Researcher: A tyrosine on a beta strand lies amid this site on the cyanophage baseplate Pam3 plug gp18 domain-containing protein.

The target is: MRIEIDKNKIPYVFTFKSGSEIYLLRIKHFKTNDRIYVDIMDEDGEILLENEKLICGRPLGWFMLEDDNKNINNDFLNCYIVPLAQDNKEIPVTFENFCETVFLEYFEIEEDEEDVE

The starting minibinder is: SKVLEILKKYLPELSEAAYRQAKYLYEFAEMRSKKNGVKLLEKILERIANNMNLSPKQRKEFRERIKKVVEAVKNQ

How do they meet?

Modeller: The structures are modelled, so every effect on binding is a prediction rather than a measurement. That tyrosine, target Tyr80, meets Phe28 and Ala29 on binder helix 2, and Asn36 and Leu40 on helix 3. Helix 2 also covers the target loop around Trp62, while helix 3 reaches target Leu84, Asn88 and Phe107.

Researcher: What does L40E do to the binder?

Modeller: Predicted affinity falls sharply. Leu40 rests against target Tyr80 and Phe107, whereas glutamate only grazes Tyr80 and leaves Phe107. A charged group probably suits these aromatic rings poorly.

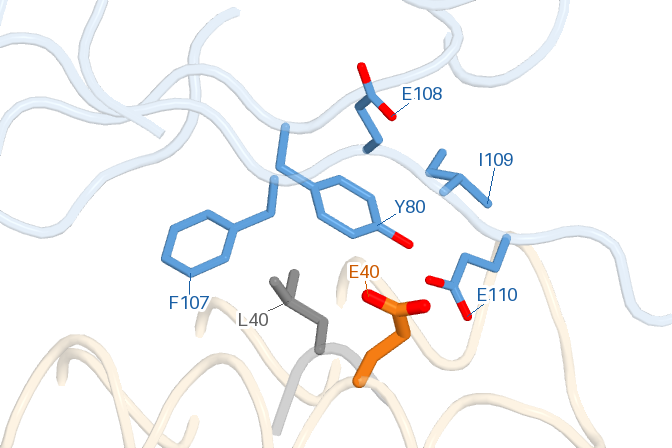
L40E near target Tyr80 and Phe107, with the old side chain gray, the new orange and target residues blue. The close-ups each come from a single predicted structure, whose polar contacts are dashed; only those that persist from model to model count as bonds in the text.

Researcher: And N36E?

Modeller: It comes out ahead in the prediction and becomes the baseline for further mutations. Asn36 hydrogen-bonds to target Tyr80, while glutamate merely brushes Tyr80, Ile109 and Glu110, so the contacts don't explain the gain.

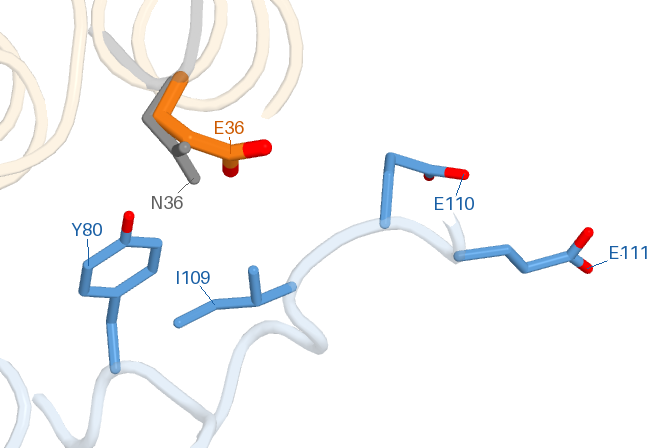
N36E beside target Tyr80, Ile109 and Glu110.

Researcher: How about L25A/M31R/K43M?

Modeller: Predicted affinity rises, and all three are kept. On helix 2, Ala25 largely withdraws from target Pro59 and Val82, and Arg31 leaves target Met64 and Leu65. On helix 3, Met43 retains target Phe107 but loses lysine's polar bonds. Binder Glu36 now hydrogen-bonds to Tyr80, which may help, but no single mutation can be credited.

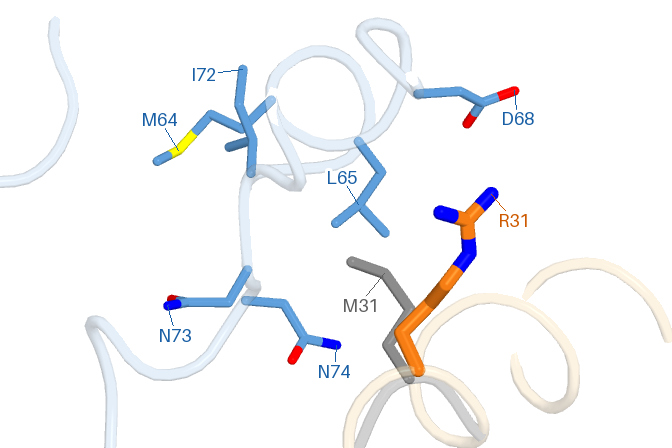
M31R near target Met64, Leu65 and Asn74.

Researcher: What happens with A17Y/E27L/N51Y?

Modeller: This variant lands far behind in the prediction. On helix 2, Tyr17 spreads from target Glu90 to Cys56, Asn88 and Lys89, and Leu27 settles against target Trp62. On helix 3, Tyr51 exchanges hydrogen bonds with target Ala85, Gln86 and Asn88 for one with Glu105. The added packing may not repay that disrupted network.

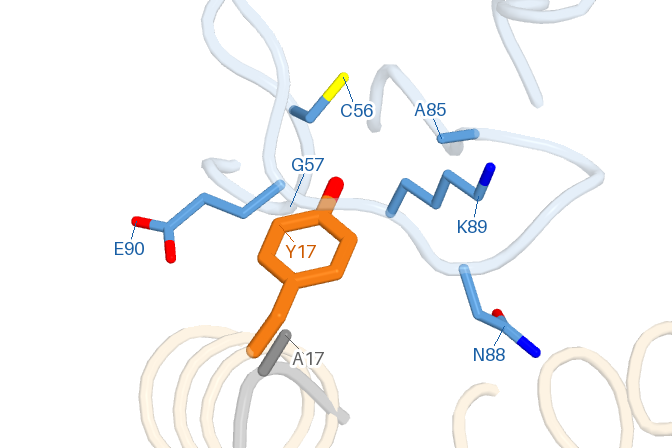
A17Y among target Cys56, Asn88 and Glu90.

Researcher: And R20G/F28R/L40V?

Modeller: Predicted affinity falls steeply, with no reliable placement of the binder. In the baseline, Arg20 on helix 2 pairs with target Glu90, Phe28 nestles among target Pro59, Trp62 and Tyr80, and Leu40 spans Tyr80 and Phe107. Losing the charge, the ring or the reach could each be responsible.

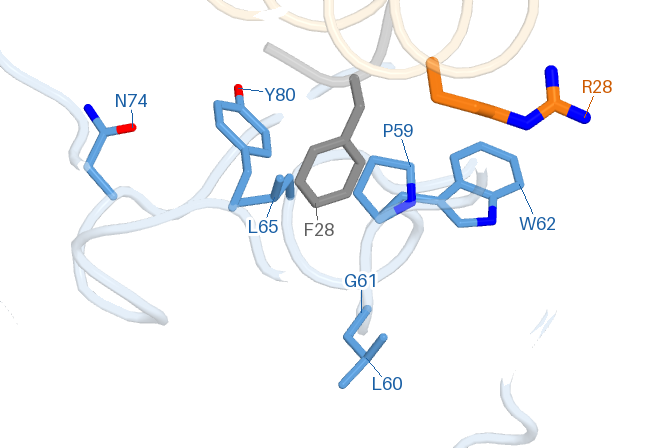
F28R with target Pro59, Trp62 and Tyr80.

Researcher: Where does A17H/A29G/I48Q stand?

Modeller: Far behind in the prediction, with the binder shifted. His17 adds contact with target Cys56, but Gly29 loses alanine's contact with Tyr80, and Gln48 on helix 3 scarcely reaches target Asn88, which isoleucine holds. Glycine may also loosen helix 2.

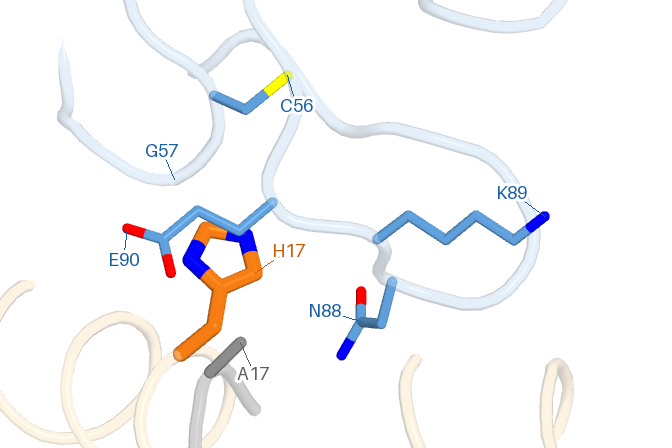
A17H beside target Cys56 and Glu90.

Researcher: What about Q21R/K39I/R47W?

Modeller: There is a large fall in predicted affinity. Arg21 on helix 2 gains contacts with target Leu84 and Lys89. On helix 3, Ile39 stays against target Ile109, while Trp47 adds packing on Leu84 but gives up the salt bridge to target Glu105. That lost charge pair is one plausible cause.

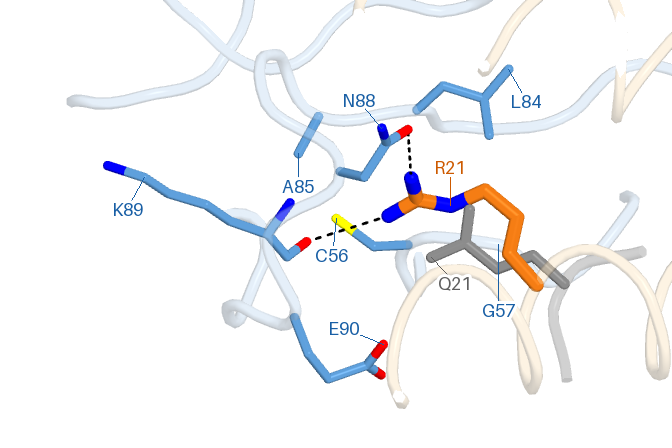
Q21R near target Gly57, Leu84 and Asn88.

Researcher: How does R32S/E36G/L40Y fare?

Modeller: It comes out far behind in the prediction, and no dependable complex emerges. Arg32 on helix 2 ordinarily hydrogen-bonds to the target backbone at Asn74 and Leu77, while binder Glu36 and Leu40 both engage Tyr80. Serine and glycine probably cannot span those gaps, and tyrosine may crowd the space leucine fills.

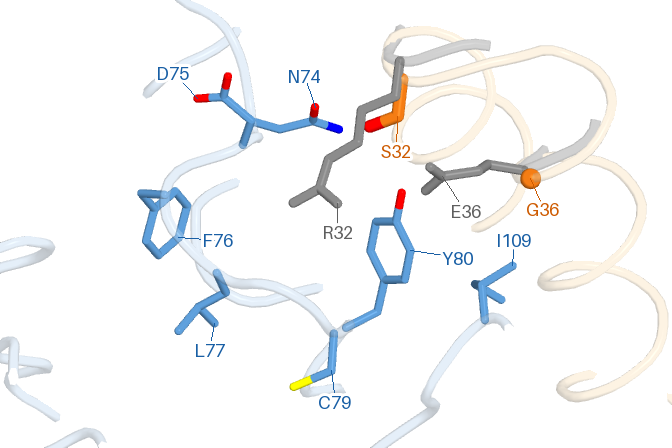
R32S/E36G laid onto the earlier design's pose, near target Asn74, Leu77 and Tyr80.

Researcher: And A17K/F28Y/K35E?

Modeller: Predicted affinity falls heavily, and the binder's position is uncertain. Lys35 on helix 3 forms a salt bridge with target Asp112, which glutamate would tend to repel. A hydroxyl on the ring at 28, or a long lysine replacing Ala17 against target Glu90, might also fit badly.

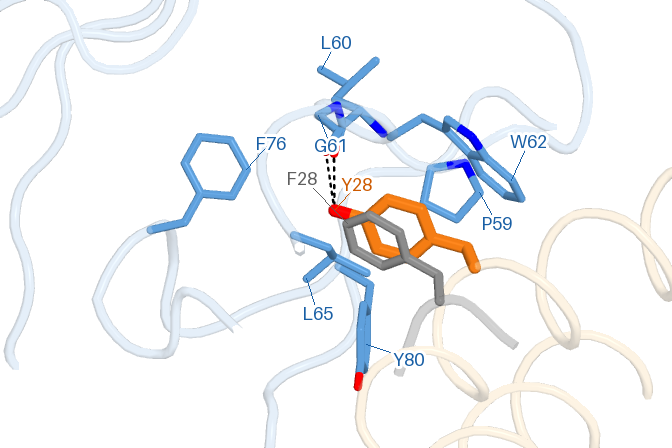
F28Y among target Pro59, Trp62 and Tyr80.

Researcher: What follows from Q21M/A29P/M52A?

Modeller: The variant ends up far behind in the prediction. The binder shifts, and Met21 trades its hydrogen bond to target Asn88 for contacts with Tyr80, Val82 and Leu84. Pro29 leaves Tyr80, and binder Phe28 slips off target Pro59 and Gly61. Loop position 52 remains marginal. Proline plausibly distorts helix 2.

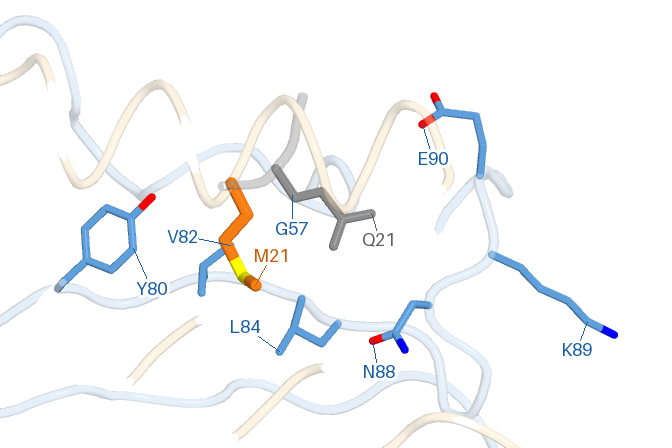
Q21M with target Gly57, Val82 and Leu84.

Researcher: How about A18M/I44M?

Modeller: Predicted affinity rises, making this the baseline. Met18 on helix 2 leans on target Asn88, which alanine hardly reaches. Met44 on helix 3 keeps target Phe107 and adds Val82 and Leu84, and binder Gln21 and Arg47 also close onto Leu84. Flexible methionine probably fills this hydrophobic patch better, though either mutation could drive the gain.

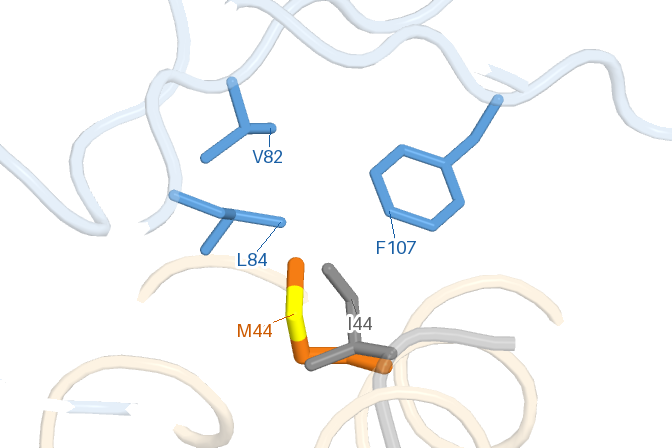
I44M beside target Val82, Leu84 and Phe107.

Researcher: What does R32L do?

Modeller: It puts the design far behind in the prediction. Arginine lies along target Asn73 and hydrogen-bonds to the Leu77 backbone, while leucine only skims that region. This single mutation suggests that the loop favors a long hydrogen-bond donor.

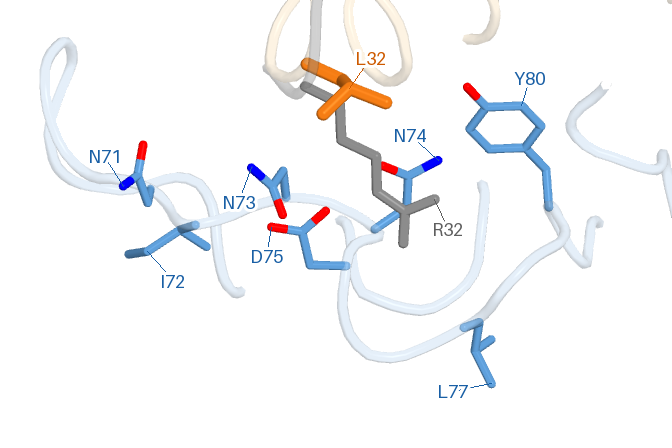
R32L near target Asn73, Asn74 and Leu77.

Researcher: And M18Q/R47Y?

Modeller: Predicted affinity falls a long way. Gln18 still touches target Asn88. Tyr47 lies against target Leu84, Glu105 and Phe107, but lacks arginine's salt bridge to Glu105 and hydrogen bonds to Ala85 and Asn88. As with tryptophan, a ring seems a poor substitute, although neither is tested alone.

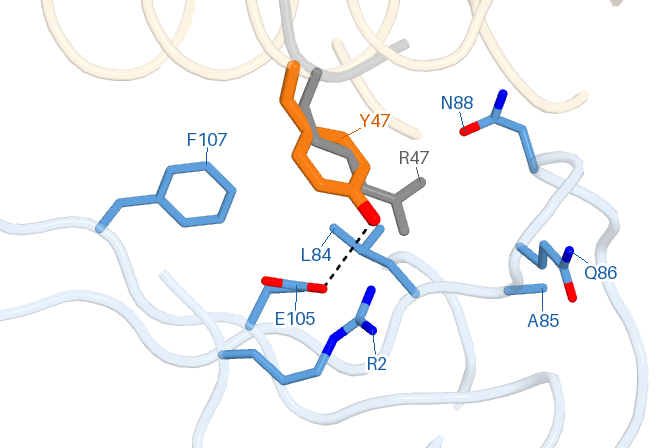
R47Y among target Leu84, Glu105 and Phe107.

Researcher: Where does L40N/M43L/M52Y land?

Modeller: Far behind in the prediction, without a trustworthy bound arrangement. In the baseline, Leu40 and Met43 both cover target Phe107, while Met52 just brushes target Asn88. Polar asparagine at 40 is the likeliest problem, given L40E.

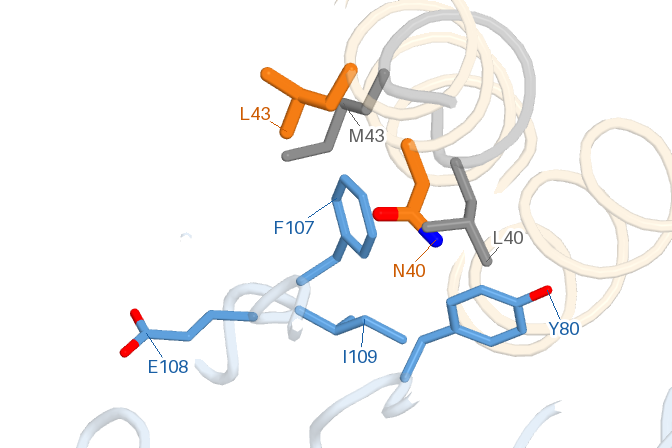
L40N/M43L beside target Tyr80 and Phe107.

Researcher: What about Q21E/R32I/L40E?

Modeller: Predicted affinity falls sharply, and the binder finds no convincing position. Glutamate at 40 is already costly alone. Isoleucine cannot supply Arg32's hydrogen bond to target Leu77, and Glu21 lacks the amide that glutamine offers the target's Asn88 backbone, so the penalties may accumulate.

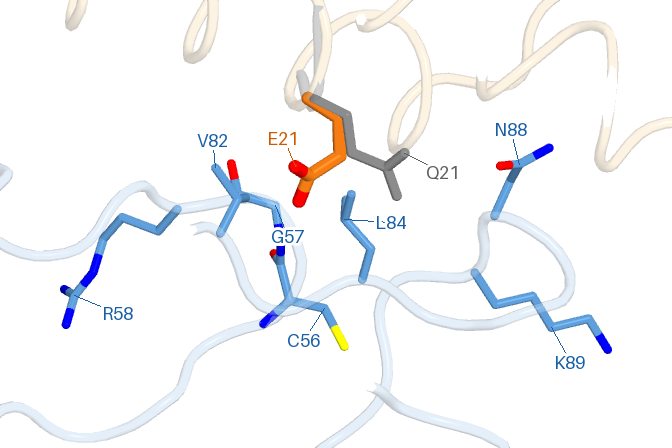
Q21E laid onto the earlier design's pose, near target Leu84 and Asn88.

Researcher: And R31Y/R32H/E36K?

Modeller: It trails far behind in the prediction. Tyr31 and His32 both meet target Asn74, giving up the arginines' hydrogen bonds to the Trp62 and Leu77 backbones. Lys36 leaves target Tyr80 for a salt bridge with Glu111, which apparently does not compensate.

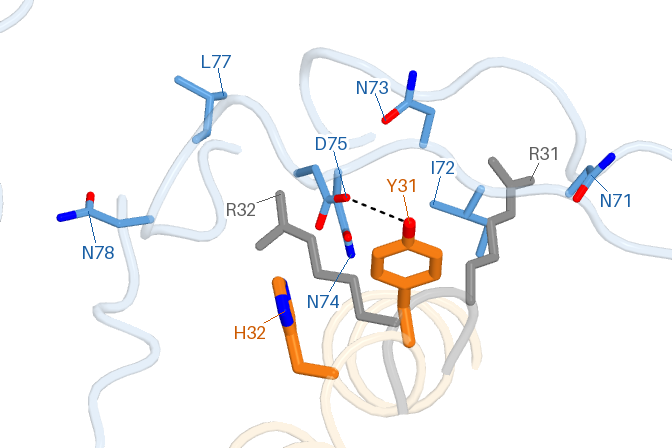
R31Y/R32H near target Asn73, Asn74 and Leu77.

Researcher: Which design is best overall?

Modeller: The one carrying A18M/L25A/M31R/N36E/K43M/I44M, which comes out far ahead of the start in the prediction and has a confidently modelled interface.

Its sequence is: SKVLEILKKYLPELSEAMYRQAKYAYEFAERRSKKEGVKLLEMMLERIANNMNLSPKQRKEFRERIKKVVEAVKNQ

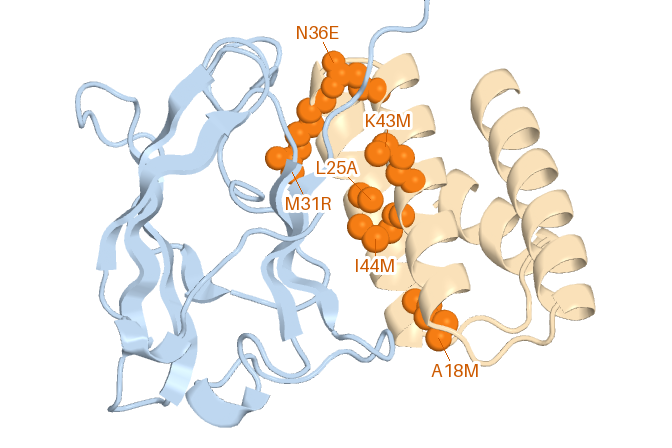
The final complex, with the target pale blue, the binder pale orange and side chains that differ from the start as orange spheres.

Researcher: What does this target want from a binder?

Modeller: The predictions favor hydrophobic side chains over the target's strands: leucine at binder position 40 against Tyr80 and Phe107, with methionines at 43 and 44 extending the cover from Phe107 to Val82 and Leu84. Binder Phe28 and Ala29 also enclose Tyr80, and Met18 rests on target Asn88.

Around that core, they favor polar groups with the reach to bond: binder Arg32 to the Leu77 backbone, Arg47 to Glu105, Arg20 to Glu90, Gln21 to the Asn88 backbone, and Glu36 to Tyr80. Single mutations support the choices at 32, 36 and 40, while the rest are inferred from contacts and combined changes. The predictions argue against polar residues at 40 and shorter ones at 32 and, less certainly, against rings at 47, replacing Phe28, and glycine or proline at 29.